Antibody design against PurS

A tyrosine on a strand of PurS, beside a helix bearing both acidic and basic side chains, marks the site addressed here. PurS is a subunit of phosphoribosylformylglycinamidine synthase, in this case from the Terrabacteria group, and the binder is an antibody Fv. Every structure and outcome below is computed, not measured.

Target sequence: MNANVTVYVSLKEGVLDPQGSAVEKSLHQLGYESVADVRVGKTMTLTMSGDSKEAIAKQVEAMCDQLLANPVIEDFTYEIEEVLSV

Starting Fv: VH: QVQLVQSGAEVKKPGSSVKVSCKASGGTISNYAISWVRQAPGQGLEWMGGIRPILGTTNYAQKFQGRVTITADESTSTAYMELSSLRSEDTAVYYCARGRLRIRRPGYDYYTAIVIWGQGTTVTVSS VL: QSALTQPASVSASPGQSITISCTGTSSDIRISNTVSWYQQHPGKAPKLLIFDVSKRPSGVSHRFSGSKSGNTASLTISGLQAEDEADYYCASVTSDNKLVFGTGTKVTVL

The predicted pose of the binder on its target:
Amino acid sequence: MNANVTVYVSLKEGVLDPQGSAVEKSLHQLGYESVADVRVGKTMTLTMSGDSKEAIAKQVEAMCDQLLANPVIEDFTYEIEEVLSV
Amino acid sequence: QVQLVQSGAEVKKPGSSVKVSCKASGGTISNYAISWVRQAPGQGLEWMGGIRPILGTTNYAQKFQGRVTITADESTSTAYMELSSLRSEDTAVYYCARGRLRIRRPGYDYYTAIVIWGQGTTVTVSS
Amino acid sequence: QSALTQPASVSASPGQSITISCTGTSSDIRISNTVSWYQQHPGKAPKLLIFDVSKRPSGVSHRFSGSKSGNTASLTISGLQAEDEADYYCASVTSDNKLVFGTGTKVTVL
């Protein structure tokens, strides 16, 4: 089967986010004083093939463990959308 | 807009089994965790177990290990909880619940906060 | 696995603030950032108020706030209203992905 996979990667709760802090500071300088606790994450979209949705899910989790996320400081989630082929 | 619709109330005899269904209407159960939580009359909430439907992996509270079976059918967006060897203290309202999934470490290390609750299913166990 | 400890009941007058404690182990509360809070009115399903210790889902009043210190998480309800009279449960996720609820707190609005 063919699938579109969207992977969402974010920092674990309690992990320092220097990029988020810099964005928050810049927003305050632009006058958005009510903004607090900016957190920056990554979204990746993949096109994949595999034997089943379960097989693709196992591959996605392995790819996140090996490359797409840092398991020490990041969490992830993903969505698998089956592409119906003719 | 997503609703979890559970099967109707049941009256059971001690020693029998009950199977409660939980259908997601207006959404899917894929990419989520589905939990089962019960509440005996006048008591607090008690987590029984959960399933990740996309992987078919289950996790059960130790208290229910060996008596509870949680399954899911992604094609119908329905989860099931079966509790066997029923006793009078199993009289409770049983909730299914869909939680937003965050994977901390692939395989077993994830967490969920319950966002959507089913309406509950009353199971009465009496002789 | 032990339930998280909450006070059995808390009461206050309309307009006052209350705080509900939720005490667990270091692994359940201090180290873990998975604390959630649920409101349950009589005969109804629970409703999520707070997740990830302090985050409020869309549609939940700003009068609800969450925090933690050490092995204790706290839910604060400011500007108490009659509709806040309900049972409140904390929950946390253990390292082996089990959800553990607190013992529950009945809030009474005087």

Numbering is sequential along each chain. Binder residues are marked heavy or light, and each mutant is compared with the template, the best design up to that point.

Heavy L101->F alters a CDR-H3 leucine whose backbone hydrogen bonds to target T77. Our model estimates that the replacement greatly boosts binding, and it enters the template. The phenylalanine keeps that bond and adds packing against target Y78, probably because a broad ring reaches the tyrosine better. Elsewhere, heavy L55 gains contact with target K58 and heavy I103 with target E61, while light N33 loses a hydrogen bond to the backbone of target E13.

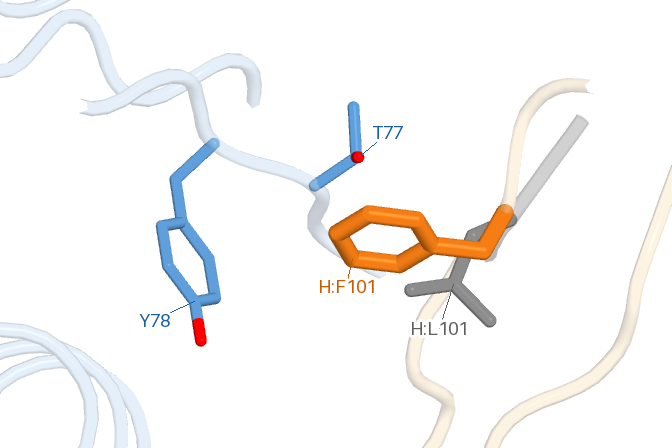
Heavy L101->F beside target T77 and Y78, with the old side chain gray, the new one orange and target residues blue. In every panel, a dashed line is a polar contact in that particular model; the text goes by what most predictions agree on, which may be fewer bonds.

Heavy R100->Y removes a CDR-H3 salt bridge to target E79. It yields a binder predicted to grip the target far less firmly than the template does. The mutant has no reliable placement, so its contacts are unknown. A neutral ring cannot pair with a carboxylate as arginine does, which may explain the loss.

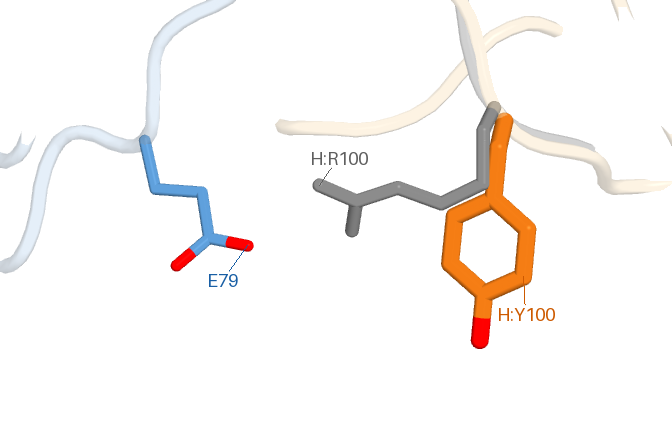
Heavy R100->Y near target E79, laid onto the template's pose.

Heavy R105->F changes a CDR-H3 arginine that only grazes target D65 and P71. Assessed against the target, the mutant shows a large predicted loss in affinity, and its position is uncertain. Such light contacts hardly explain this, though a positive charge may be useful near an acidic surface even without close pairing.

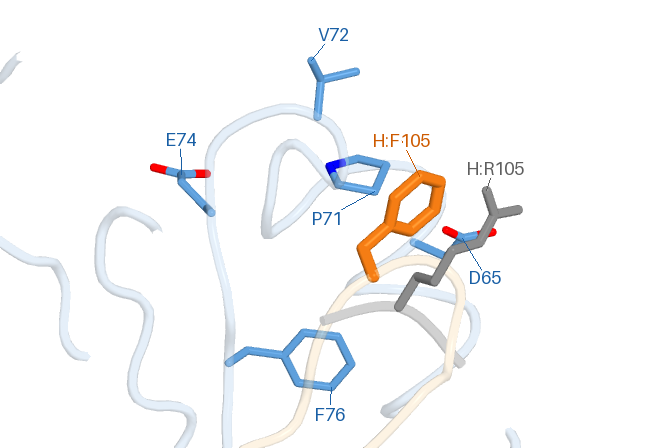
Heavy R105->F near target D65, P71 and F76, laid onto the template's pose.

Heavy I103->P replaces a CDR-H3 residue that lies against target E61, F76 and Y78 and shares a main-chain hydrogen bond with that F76. The mutant probably binds much less strongly, and the model cannot settle on a complex. Proline lacks an amide hydrogen and restricts the backbone, so it likely disturbs both the strand pairing and the packing.

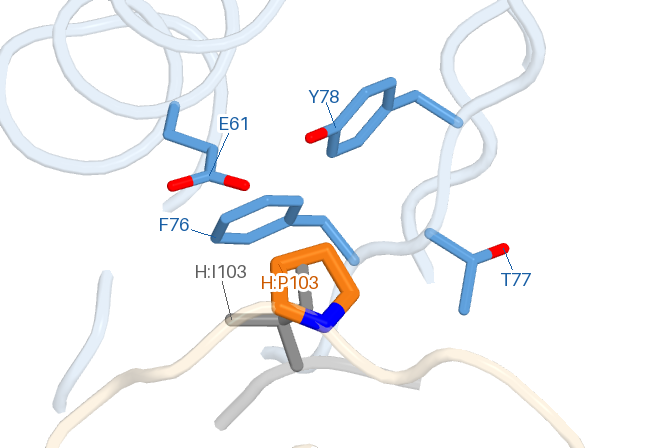
Heavy I103->P with target E61, F76, T77 and Y78.

Heavy F101->P takes out the phenylalanine that rests on target Y78 and bonds through its backbone to target T77. The binder bearing it falls far short of the template in predicted binding, with no dependable pose. Proline plausibly costs both the aromatic contact and the backbone geometry needed for that bond.

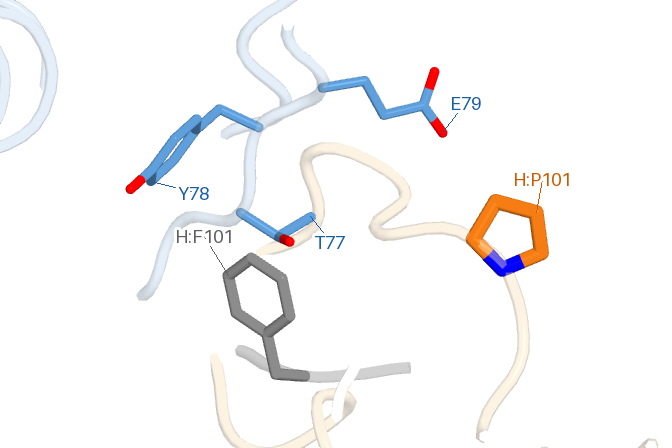
Heavy F101->P near target T77, Y78 and E79, laid onto the template's pose.

In CDR-H2, heavy I54->T shortens a side chain that sits on K53 and A57 of the target helix. The model estimates that this sharply diminishes binding, and it leaves the orientation unresolved. Threonine keeps the branching but is smaller and polar, so it presumably covers the alanine and the lysine's hydrocarbon stem poorly.

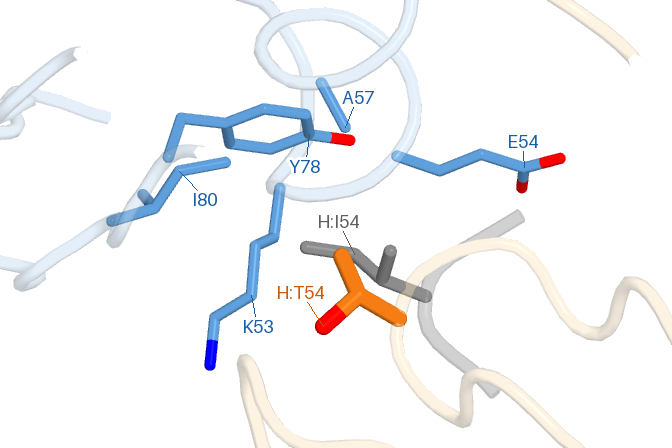
Heavy I54->T with target K53, A57 and I80.

Heavy R52->Q changes the CDR-H2 arginine that links helix and strand, through a salt bridge to target E61 and a hydrogen bond to target Y78. The resulting binder is expected to hold the target much less firmly. No trustworthy complex emerges. Glutamine can donate hydrogen bonds, but it probably lacks the charge and reach to serve both partners.

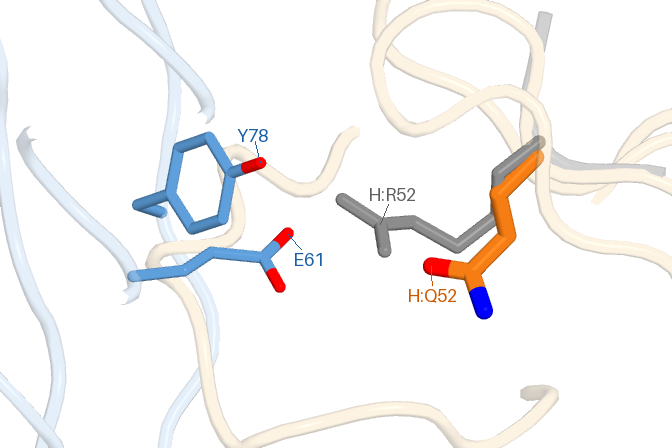
Heavy R52->Q near target E61 and Y78, laid onto the template's pose.

Heavy F101->I puts an aliphatic side chain in place of the ring on target Y78, at the residue bonded to target T77. The computed result is a large loss in affinity, without a clear binding mode. Since leucine allowed a defined interface, hydrophobicity alone seems insufficient. Branching next to the backbone may fit badly here, besides forfeiting the ring contact.

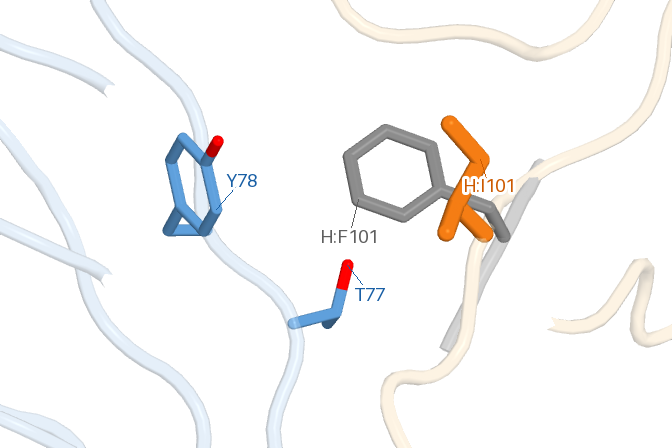
Heavy F101->I with target T77 and Y78.

In CDR-H1, heavy N31->L replaces an asparagine that touches target E79 and hydrogen bonds to the backbone of target I80. This mutant is predicted to bind far less strongly. The leucine leans on target I80 but cannot make the hydrogen bond, and heavy I54 and L55 both lose contact with target A57. The polar link may help seat the neighboring loop on the helix.

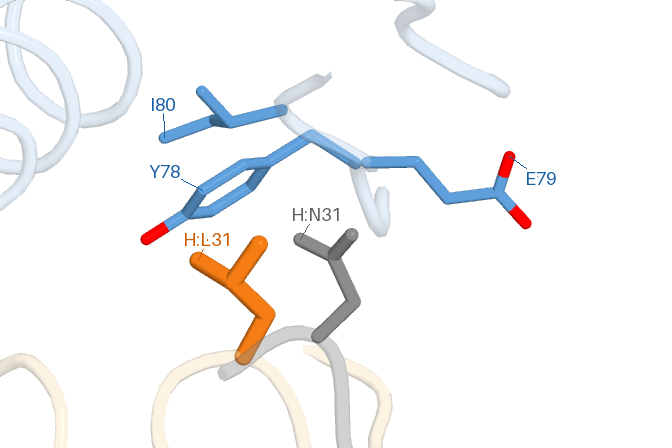
Heavy N31->L with target Y78, E79 and I80.

Heavy L55->K puts a charge on a CDR-H2 position that covers target A57 and K58. In the prediction, the binder bearing it badly underperforms the template and cannot be placed with confidence. Lysine likely suits this small nonpolar patch poorly, and it may also be repelled by target K58.

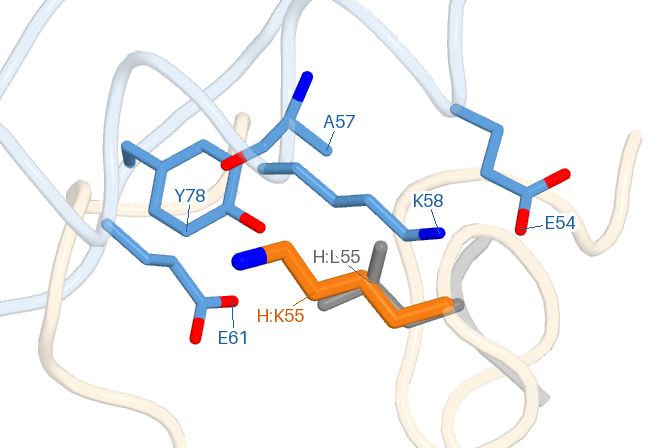
Heavy L55->K near target A57, K58 and E61, laid onto the template's pose.

Heavy R52->S trades the arginine joining target E61 and Y78 for a small hydroxyl side chain. Our model estimates a steep drop in binding and offers no firm arrangement. Serine is uncharged and presumably too short to reach either partner.

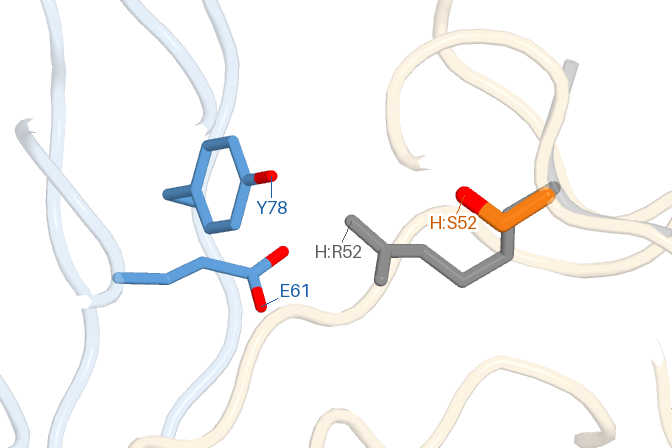
Heavy R52->S near target E61 and Y78, laid onto the template's pose.

Heavy L55->I moves the branch point of the side chain lying on target A57 and K58. It yields a binder predicted to grip about as firmly as the template, which stays unchanged. Isoleucine keeps both contacts and also touches target E61, while heavy R100 gains a hydrogen bond to target T77. These additions bring no clear benefit, and the patch appears to accept either hydrophobic shape.

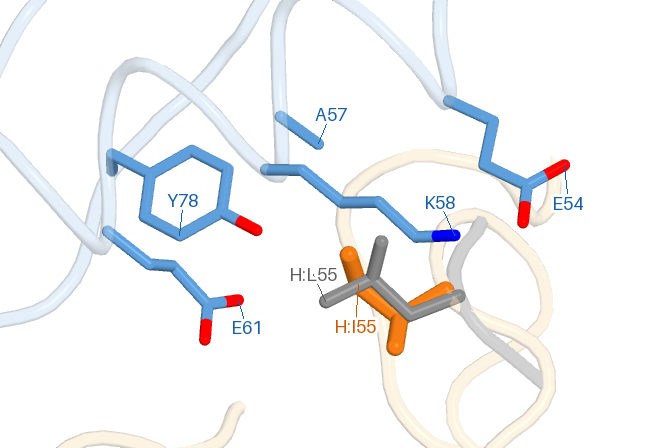
Heavy L55->I with target A57, K58 and E61.

Heavy L55->D brings a carboxylate to the leucine's place over target A57 and K58. The mutant shows a large computed loss in affinity, and its pose is doubtful. Any attraction to target K58 seems not to compensate, and target E54 and E61 are nearby. With both charges faring poorly, lost nonpolar packing is the simplest explanation.

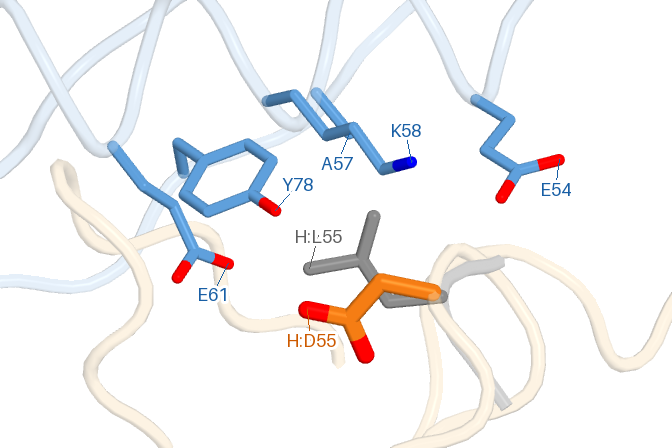
Heavy L55->D near target E54, A57, K58 and E61, laid onto the template's pose.

Heavy R52->I substitutes a branched hydrocarbon for the arginine bonded to target E61 and Y78. The mutant probably binds much more weakly, and no convincing complex forms in the model. Isoleucine can make neither polar interaction and might leave the glutamate without a partner.

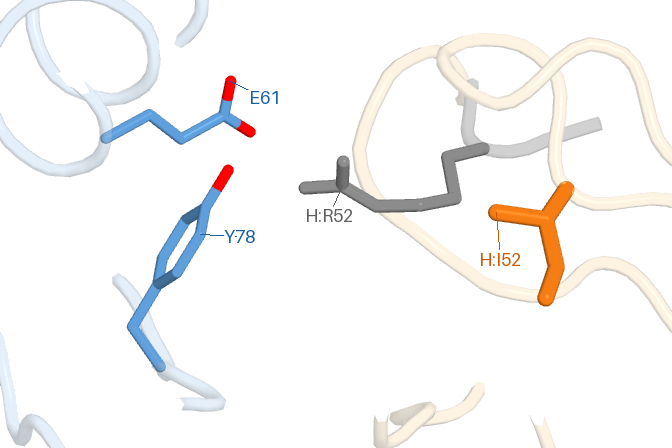
Heavy R52->I with target E61 and Y78.

Heavy R52->F places an aromatic ring where the arginine meets target E61 and Y78. Its predicted binding trails the template's by a wide margin, again without a reliable pose. Neither bulk nor possible stacking on the tyrosine appears to help. Everything substituted here lacks a long, positively charged side chain, which is likely what the position needs.

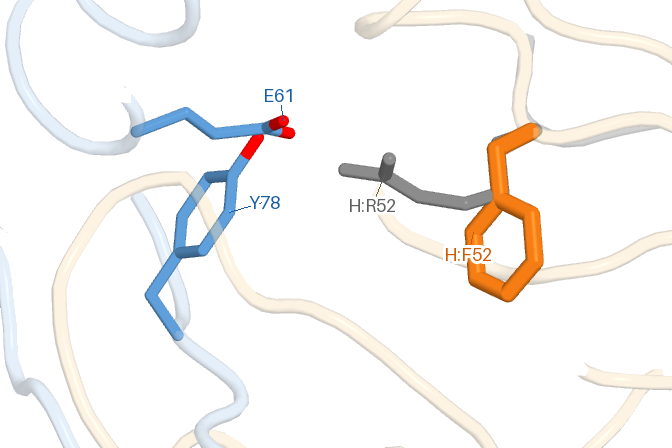
Heavy R52->F near target E61 and Y78, laid onto the template's pose.

In CDR-L1, light S32->R lengthens a residue that just brushes target E13. Our model estimates that this improves binding, and the mutant becomes the template. The arginine itself still makes only glancing contact with target E13. Elsewhere, heavy R100 gains hydrogen bonds to target T77 and the backbone of target Y78, and heavy R105 forms a salt bridge with target D65. Salt bridges from heavy R104 to target D75 and from light K68 to target E13 disappear. The local contact does not explain the gain, which may come from added positive charge or a resettling of CDR-H3.

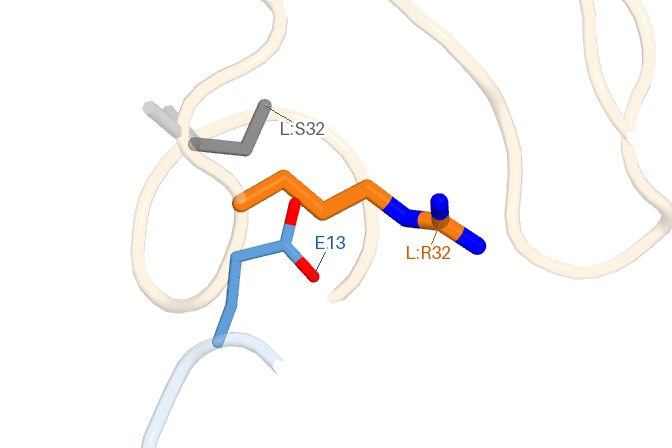
Light S32->R beside target E13.

Heavy R105->S removes an arginine that now pairs with target D65 and rests against target P71. This yields a binder predicted to grip far less firmly, with no well-defined placement. Serine offers neither charge nor reach. Because the bulky phenylalanine also fared poorly, charge is the likelier requirement.

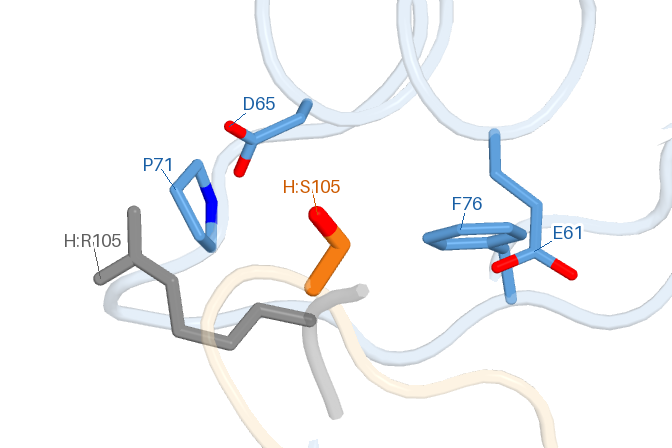
Heavy R105->S near target D65 and P71, laid onto the template's pose.

The best design overall is heavy L101->F/light S32->R, with a confidently modelled interface and far better predicted binding than the starting Fv.

Final Fv: VH: QVQLVQSGAEVKKPGSSVKVSCKASGGTISNYAISWVRQAPGQGLEWMGGIRPILGTTNYAQKFQGRVTITADESTSTAYMELSSLRSEDTAVYYCARGRFRIRRPGYDYYTAIVIWGQGTTVTVSS VL: QSALTQPASVSASPGQSITISCTGTSSDIRIRNTVSWYQQHPGKAPKLLIFDVSKRPSGVSHRFSGSKSGNTASLTISGLQAEDEADYYCASVTSDNKLVFGTGTKVTVL

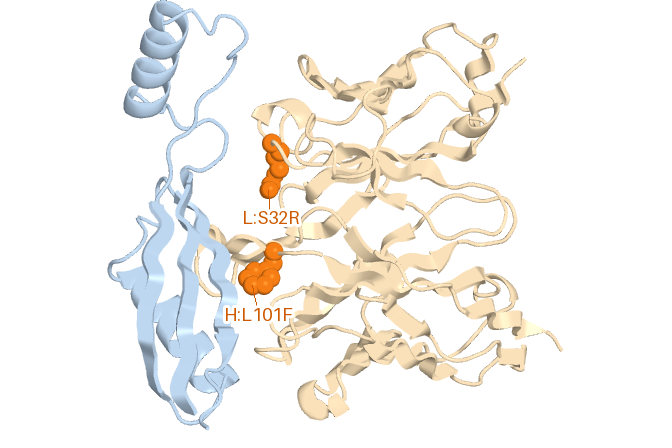
The final complex, with the target pale blue, the binder pale orange and side chains that differ from the start as orange spheres.

The predictions favor a binder that lays CDR-H3 along the target strand at F76 to Y78 and covers the adjacent helix with CDR-H2. On the strand, they favor phenylalanine at heavy 101 and isoleucine at heavy 103, each with its backbone hydrogen bond intact, and asparagine at heavy 31 to meet the backbone of target I80. Around target A57, they favor nonpolar side chains: isoleucine at heavy 54, and leucine or isoleucine at heavy 55.

They also favor arginines around these contacts: heavy 52 for target E61 and Y78, heavy 105 for target D65, heavy 100 along the strand and, for less evident reasons, light 32 near target E13. The changes to avoid, by the same predictions, are neutral replacements of those heavy-chain arginines, proline at heavy 101 or 103, isoleucine at heavy 101, leucine at heavy 31, and polar or charged side chains at heavy 54 and 55.